The target is a bacterial protein containing a methyltransferase type 11 domain. The site lies along the edge of a strand, with a helix on one side and loops on the other.

Target sequence: MVTGLLARAWWDRLRGRLEPRPYPFEHAALLESPLRQLFASPRRVFAALDLKPAERVLEIGAGIGYYSLEATRRIGSSGRLICLDIQWEMLVEARRRLRAAGSESAEFVQASAEYLPFASGSFDHVILVTVLGEIPDRSQTLREIRRVLRPGGRLSVSEQLPDPDFVAPDTLRRQLRAAGFVEEATRKQFPLAYTSTWHVGK

Starting minibinder, 82 residues: MRRLKVKIEEDKDSDGDSLVRVFIYDDDDPDRFDPHRGMRIMFPVPSSPEDHKRYLKEFLEDQDGPLPPDVRRVARRLLKAL

Folding the sequences together gives this model.
């Protein structure tokens, strides 16, 4: 029963790689598998980040909010999290989950990452967790991310196997350097994940 | 200068809990939302209608917030109509 659901979710991810599209909402619950909890749990991913209280944070591709709750806990009630996703149904579920956990610092915005509907310099930190490989025009998205980050703001990217859209660390470095970012830190979460933080270059 | 339209709708999630949707879009067809040319914002529904207006005002009019000035200007006119 659960095995069949996991195989279908895996197949849908693979097909998304061949026909790029957002991860189907019908399989979102499978993202919370026990293996993911061991190596790429929200606490483990965010331990590799340096989110500060009161930060203004944008999470692109927030999905059902699997990582969003931990972000709100770290920035506190004086912080602001914008959960952005192109799929409205994902954001409805993310709101339900964060509200049930008592979070009051998150807002939910349906929009394209390629044309971020935010003012320049609006964010201290932008976070991409398992979403960069799903974005059709990564160059445009990275330009928009750089625009909305304040001077000295940071971009963090986390990637995890077996995500079919997994972006290898060397590919990430090439793309982010080309977009004008400077690497601050990369933490390997052996064996299946990494989290990498970058700042806007001069 | 973009020509922006704003629409506010009350709605319910799958559990029947109330939510507020704010559409802000750069489009001549208000019945066709395109997330590449606009945005849809969801707010938690506060315990009273007065809290609704306050939350919308705080988010939409925040000078240090994430929204561009032209979006804030249109939202200010809409908040006056509520």
């Amino acid at each position: 029963m659960v095995t069949g659901l996991l195989a279908r979710a895996w197949w849908d991810r693979l097909r998304g790689r061949l026909e790029p599209r957002p991860y189907p909402f019908e399989h979102a619950a499978l993202l919370e598998s026990p293996l993911r909890q061991l190596f790429a749990s929200p606490r483990r991913v965010f331990a590799a980040l340096d989110l500060k209280p009161a930060e203004r944070v944008l999470e692109i591709g927030a999905g059902i909010g699997y990582y969003s709750l931990e972000a709100t806990r770290r920035i506190g009630s004086s912080g602001r999290l914008i959960c952005l996703d192109i799929q409205w149904e994902m954001l409805v579920e993310a709101r339900r989950r964060l509200r049930a956990a008592g979070s009051e610092s998150a807002e939910f915005v349906q929009a394209s990452a390629e044309y971020l509907p935010f003012a320049s310099g609006s964010f201290d930190h932008v976070i991409l967790v398992t979403v960069l490989g799903e974005i059709p025009d990564r160059s445009q998205t990275l330009r928009e991310i750089r625009r909305v980050l304040r001077p000295g703001g940071r971009l963090s990217v986390s990637e995890q196997l077996p995500d079919p859209d997994f972006v290898a660390p060397d590919t990430l470095r090439r793309q982010l350097r080309a977009a004008g970012f400077v690497e601050e830190a990369t933490r390997k979460q052996f064996p299946l994940a990494y989290t990498s933080t970058w700042h806007v270059g001069k | 200068m973009r020509r922006l339209k704003v629409k506010i709708e009350e709605d319910k999630d799958s559990d029947g809990d109330s939510l507020v949707r704010v559409f802000i879009y750069d489009d001549d067809d208000p019945d066709r939302f395109d997330p590449h040319r606009g945005m849809r914002i969801m707010f938690p529904v506060p315990s009273s209608p007065e809290d609704h207006k306050r939350y919308l005002k705080e988010f939409l009019e925040d000078q240090d917030g994430p929204l561009p000035p032209d979006v804030r200007r249109v939202a200010r006119r809409l908040l006056k109509a509520l």

Structures and outcomes here are computed, not measured: each effect comes from comparing predicted complexes.

Initially, the binder's third strand pairs through backbone hydrogen bonds with target Phe108 and Gln110. Binder aspartates form salt bridges with target Arg80, Arg95, Arg96 and Arg99, and a binder loop rests on target Pro117 and Phe118. Each mutant is built from the current lead and compared with it.

## Mutant 1: positions 15, 40, 66

With p.Asp15Phe, p.Arg40Asn and p.Pro66Ile, the design ranks higher than the start and becomes the current lead. Loop residue 15 trades its salt bridge with target Arg96 for packing. On the third strand, Asn40 preserves the arginine's contacts with target Trp88 and Gln110. Ile66, in another loop, keeps a backbone bond to target Ala119 while its packing shifts from Phe118 and Phe123 toward Ile82 and Ser122. No single mutation can be credited.

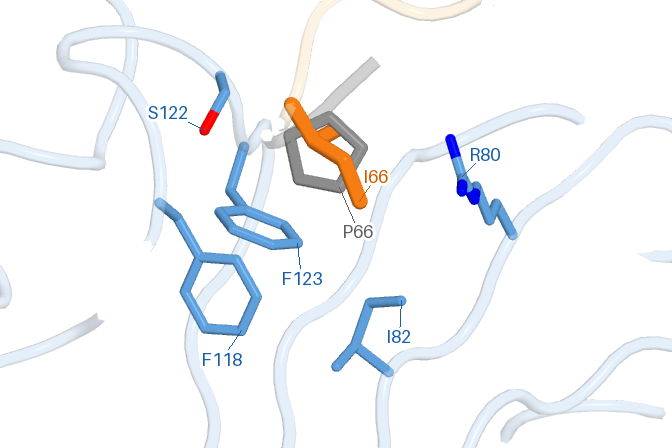
p.Pro66Ile near target Arg80, Ile82 and Phe118, with the old side chain gray, the new orange and target residues blue. Here and below, any dashes link polar atoms that lie close in one sampled model; the text follows the consensus of the predictions, so the two can differ.

## Mutant 2: positions 15, 19, 40

Combining p.Phe15Glu, p.Leu19Pro and p.Asn40Tyr weakens the modelled interaction. Glu15 only grazes target Arg96, despite their opposite charges. Pro19 exchanges target Trp88 and Val92 for Arg95, and proline generally suits a strand like this one poorly. Tyr40 keeps the backbone pairing but loses the side-chain hydrogen bond to target Gln110. Any of these could contribute.

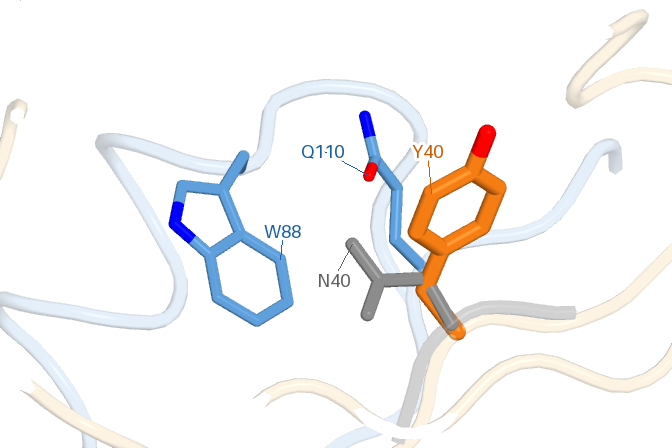
p.Asn40Tyr beside target Trp88 and Gln110.

## Mutant 3: positions 13, 15, 64

The trio p.Asp13Ser, p.Phe15Met and p.Asp64Ser ranks about level with the current lead, which stays. First-strand residue 13 leaves target Val92, Met15 scarcely reaches target Arg96, and loop residue 64 loses its salt bridge to target Arg80. These contacts appear dispensable, unless small gains elsewhere compensate.

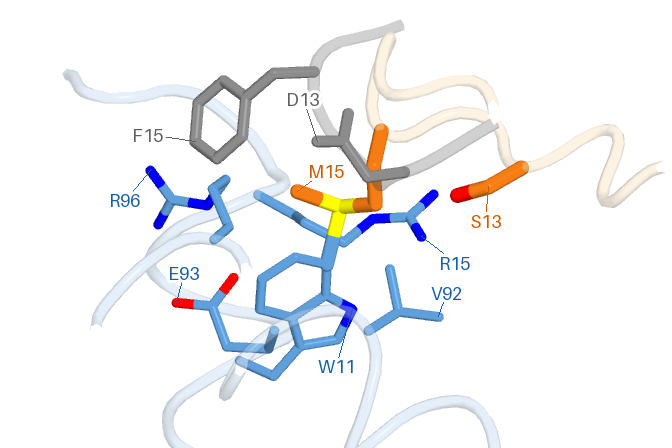
p.Phe15Met and p.Asp13Ser near target Arg15, Val92 and Arg96.

## Mutant 4: position 64

Alone, p.Asp64Trp ranks lower. Tryptophan still packs against target Arg80 but cannot form the salt bridge, and binder Ile66 loses contact with that arginine. Since serine was tolerated here in mutant 3, bulk is a likelier cause than lost charge.

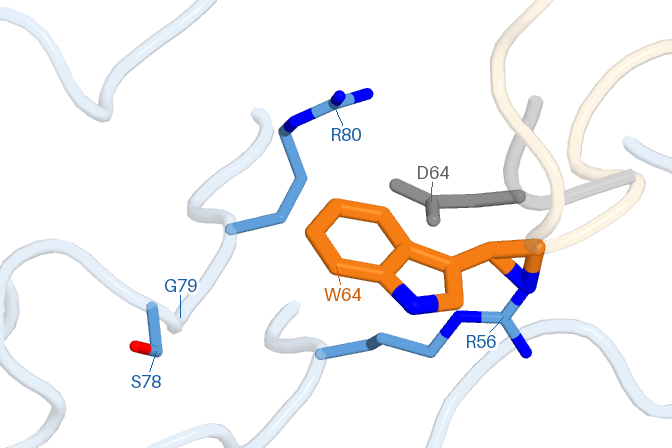
p.Asp64Trp near target Arg56 and Arg80.

## Mutant 5: positions 40, 62, 68

The modelled interaction gets far weaker with p.Asn40Thr, p.Asp62Val and p.Pro68Asn. Previously, Asn40 bonded to target Gln110, helix residue Asp62 brushed target Arg80, and loop residue Pro68 lay against target Pro117 and Phe118. The mutant has no reliable placement, so its contacts cannot identify a cause, although asparagine seems a poor match for that nonpolar patch.

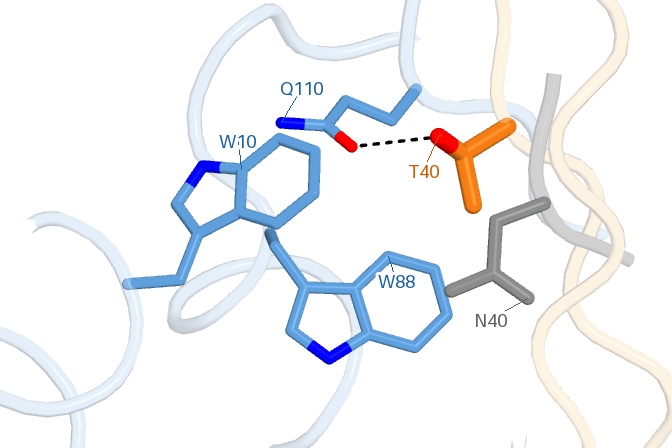
p.Asn40Thr with target Trp88 and Gln110.

## Mutant 6: position 36

p.His36Met leaves the ranking essentially unchanged and is not kept. This loop residue stays on target Ser112 and swaps Tyr115 for Ile86, which binder Pro35 stops touching. The packing seems redistributed without net gain.

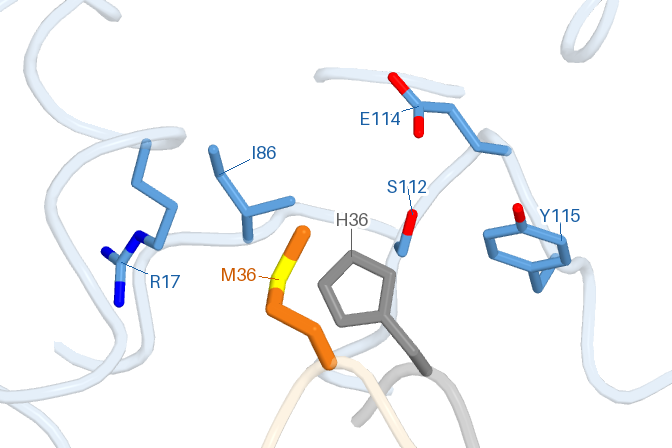
p.His36Met among target Ile86, Ser112 and Tyr115.

## Mutant 7: position 41

On the third strand, p.Ile41Thr weakens the modelled interaction. Isoleucine hardly touched target Phe108, whereas threonine hydrogen-bonds to its backbone. However, binder Met42 loses its own backbone bond to Phe108. The new hydroxyl may compete with the strand pairing, so an added hydrogen bond need not help.

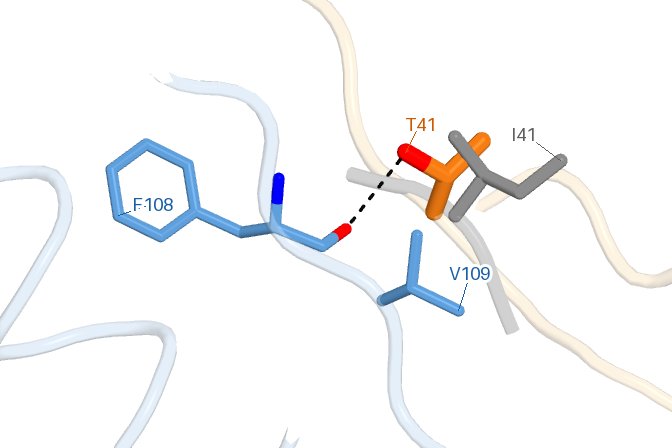
p.Ile41Thr beside target Phe108 and Val109.

## Mutant 8: positions 38, 44

The loop mutations p.Gly38Asn and p.Pro44Asp rank higher, and both carry forward. Residue 38 remains at the fringe of target Gln110 and Ala111. Where Pro44 merely grazed target Arg95, aspartate forms salt bridges with Arg95 and Arg99. Matching these positive helix residues is the likeliest benefit, though the mutations are not tested separately.

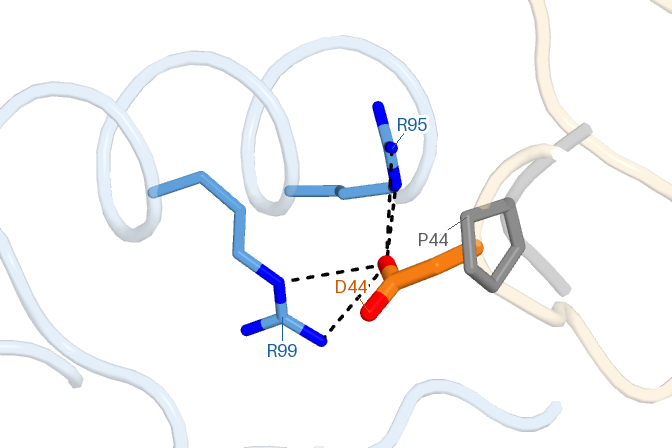
p.Pro44Asp with target Arg95 and Arg99.

## Mutant 9: position 38

With p.Asn38Arg, the design ranks far lower. Like asparagine, arginine makes only glancing contact with target Gln110 and Ala111, but the binder shifts. Its Pro35 loses a hydrogen bond to target Gln110, and its His36 leaves target Ser112. A long, charged side chain may disturb this loop; its direct contacts do not explain the drop.

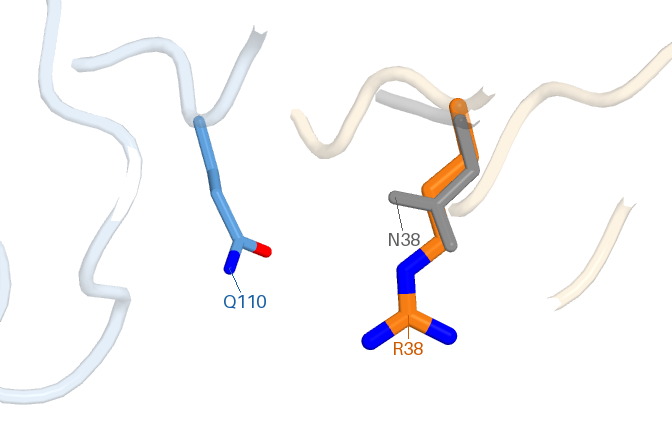
p.Asn38Arg near target Gln110.

## Mutant 10: positions 13, 66

Together, p.Asp13Trp and p.Ile66Asn make the modelled interaction much weaker, leaving no dependable binding geometry. Asp13 had rested on target Arg96, and Ile66 against target Ile82, Phe118 and Phe123. A polar amide plausibly suits that hydrophobic cluster poorly, but the bulky tryptophan may also matter.

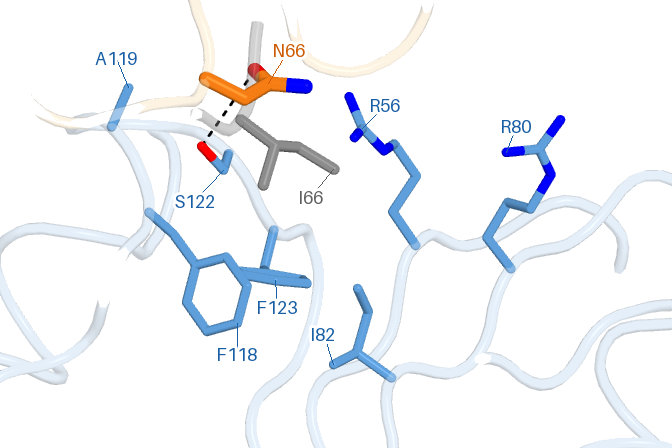
p.Ile66Asn with target Ile82, Phe118 and Phe123.

## Mutant 11: positions 15, 42, 66

A mutant carrying p.Phe15Asn, p.Met42Val and p.Ile66Asn ranks far lower, and its position on the target is uncertain. Phe15 had covered target Arg96, while third-strand Met42 reached target Trp88, Leu91, Val92, Arg95 and Phe108. Valine may be too short for that pocket. Asn66 recurs, adding to suspicion without isolating its effect.

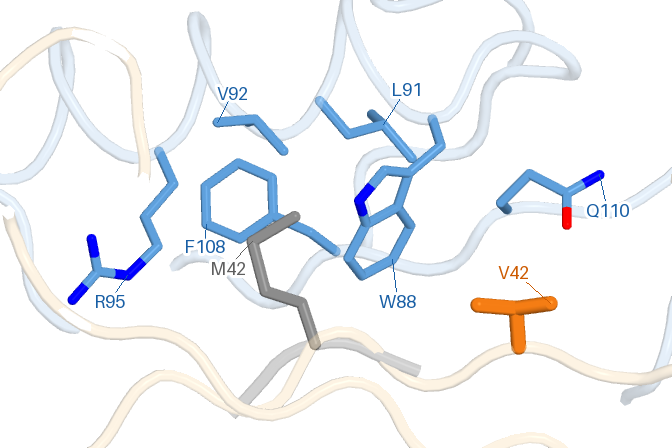
p.Met42Val, laid onto the earlier design's pose, among target Trp88, Leu91, Val92, Arg95 and Phe108.

## Mutant 12: positions 44, 62, 67

Introducing p.Asp44Leu, p.Asp62Glu and p.Leu67Arg greatly weakens the modelled interaction, and no trustworthy pose emerges. Leucine cannot keep the salt bridges to target Arg95 and Arg99. Loop residue 67, formerly skimming target Pro117 and Ala119, would bring charge to a nonpolar surface. Both are plausible causes; Asp62 had no consistent contact to lose.

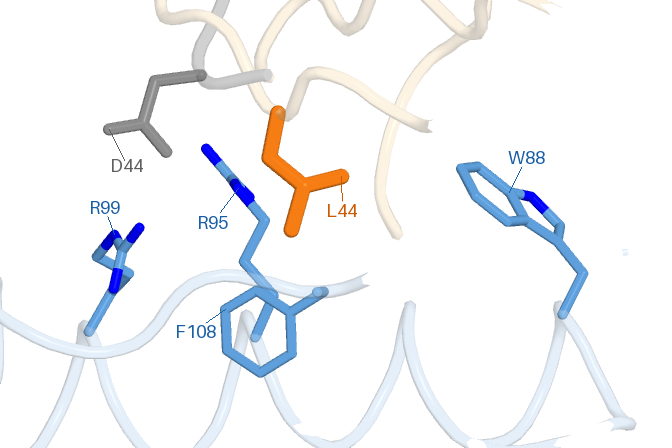
p.Asp44Leu, laid onto the earlier design's pose, near target Arg95 and Arg99.

## Mutant 13: position 67

By itself, p.Leu67Phe ranks higher and gives a new current lead. Leucine was only loosely in contact, but the larger aromatic ring packs against target Phe118, probably covering more hydrophobic surface. Nearby, binder Asp62 gains a salt bridge with target Arg80, and binder Asp64 meets target Arg56.

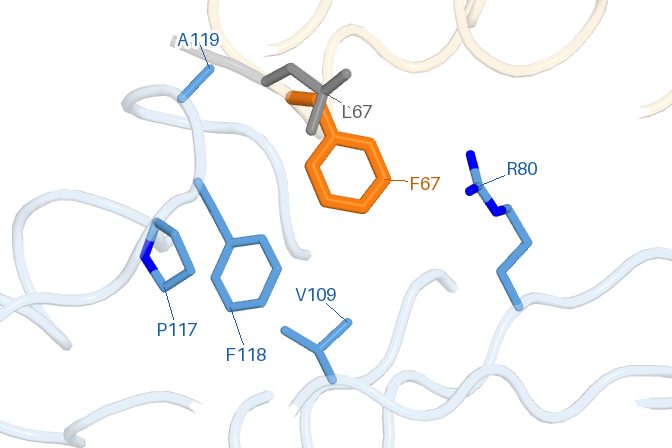
p.Leu67Phe near target Val109, Pro117 and Phe118.

## Mutant 14: positions 44, 68

The pair p.Asp44Asn and p.Pro68Gly ranks far lower, and the binder changes pose. Asn44 hydrogen-bonds to target Arg95 but loses the salt bridges to Arg95 and Arg99. Gly68 gains a backbone bond to target Pro117, yet has no side chain to pack on Pro117 and Phe118. Hydrogen bonds apparently cannot replace the combined loss of charge and packing.

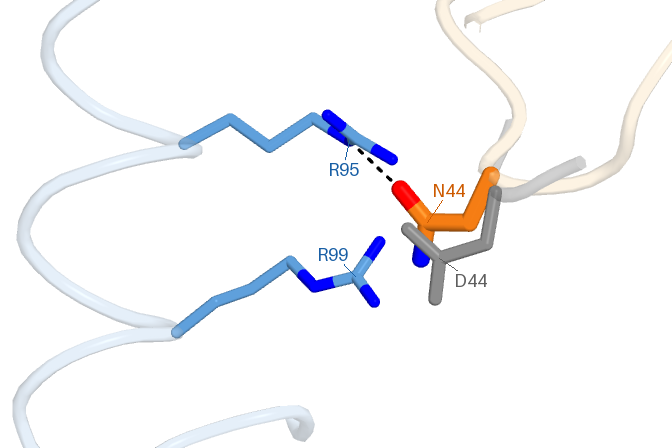
p.Asp44Asn beside target Arg95 and Arg99.

## Mutant 15: positions 9, 13

With p.Glu9Asp and p.Asp13Phe, both on the first strand, the modelled interaction gets weaker. Residue 9 has no lasting target contact in either form, while residue 13 moves from target Arg96 to Val92. That hydrophobic pairing looks reasonable, so the contacts leave the decline unexplained.

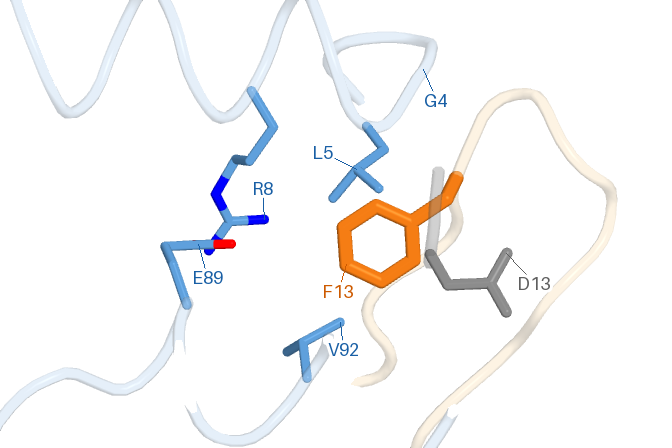
p.Asp13Phe near target Glu89 and Val92, with the old binder laid onto the new pose.

## Mutant 16: positions 42, 63, 68

Adding p.Met42Leu, p.Gln63Asn and p.Pro68Leu strengthens the modelled interaction, and all three are kept. Leu42 no longer packs on target Leu91 or Phe108, but retains Trp88, Val92, Arg95 and the strand pairing. Helix residue 63, previously without a stable partner, hydrogen-bonds to target Glu107. Leu68 keeps the packing on target Pro117 and Phe118 and adds a backbone bond to Pro117, probably using the amide hydrogen that proline lacks. Their separate contributions are unknown.

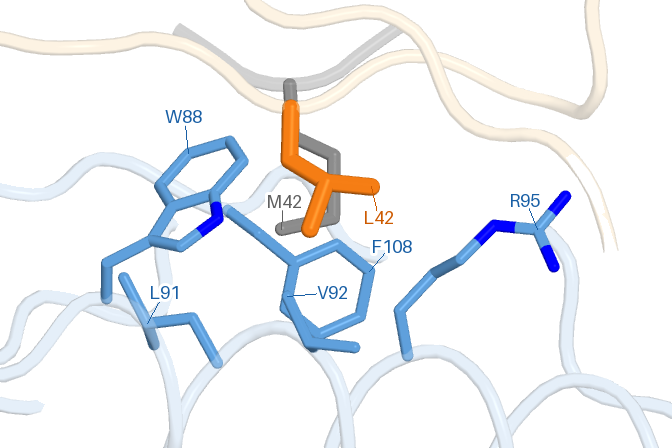
p.Met42Leu among target Trp88, Val92, Arg95 and Phe108.

## Mutant 17: positions 14, 57

p.Ser14Ala, in a loop, and p.Lys57Glu, in the first helix, together rank lower. Neither position consistently touches the target before or after, so contacts offer no explanation. An effect on the binder's fold or overall charge is possible.

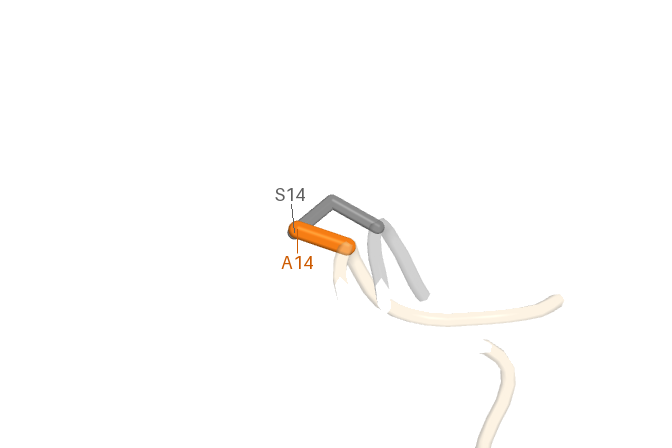
p.Ser14Ala, with no target residue close enough to draw.

## What the predictions favor

Mutant 16, which accumulates the mutations of mutants 1, 8 and 13, is the best design overall. It ranks far higher than the start, and its interface is predicted with confidence.

Final sequence: MRRLKVKIEEDKDSFGDSLVRVFIYDDDDPDRFDPHRNMNILFDVPSSPEDHKRYLKEFLEDNDGIFLPDVRRVARRLLKAL

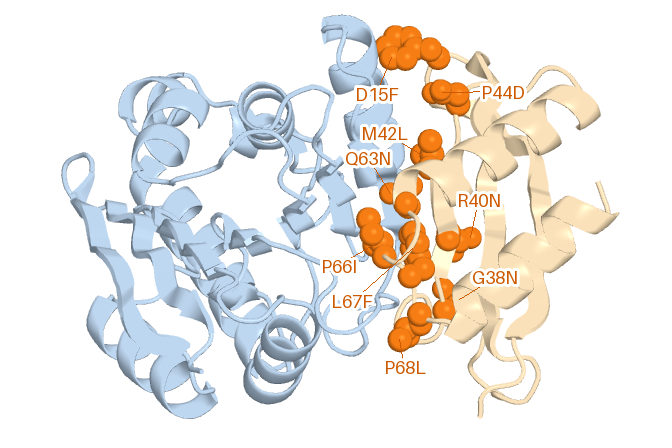
The final complex, with the target pale blue, the binder pale orange and side chains that differ from the start as orange spheres.

The predictions favor a binder strand paired with target Phe108 and Gln110. Along it, position 40 suits a side chain that hydrogen-bonds to Gln110, and position 42 a leucine or methionine against target Trp88 and Val92. Just beyond, aspartate at 44 matches target Arg95 and Arg99.

Binder positions 66 to 68 favor hydrophobic side chains around target Pro117, Phe118 and Phe123, with backbone bonds to Pro117 and Ala119. Phenylalanine at 67 is the only gain isolated to one mutation. Binder Phe15 on target Arg96 and binder Asn63 on target Glu107 are less certain supports.

The clearest substitutions to avoid are arginine at binder position 38, threonine at 41 and tryptophan at 64. Combined mutants also argue, less directly, against removing the charge at 44, shortening residue 42 to valine, or placing polar residues or glycine in the hydrophobic loop at 66 to 68.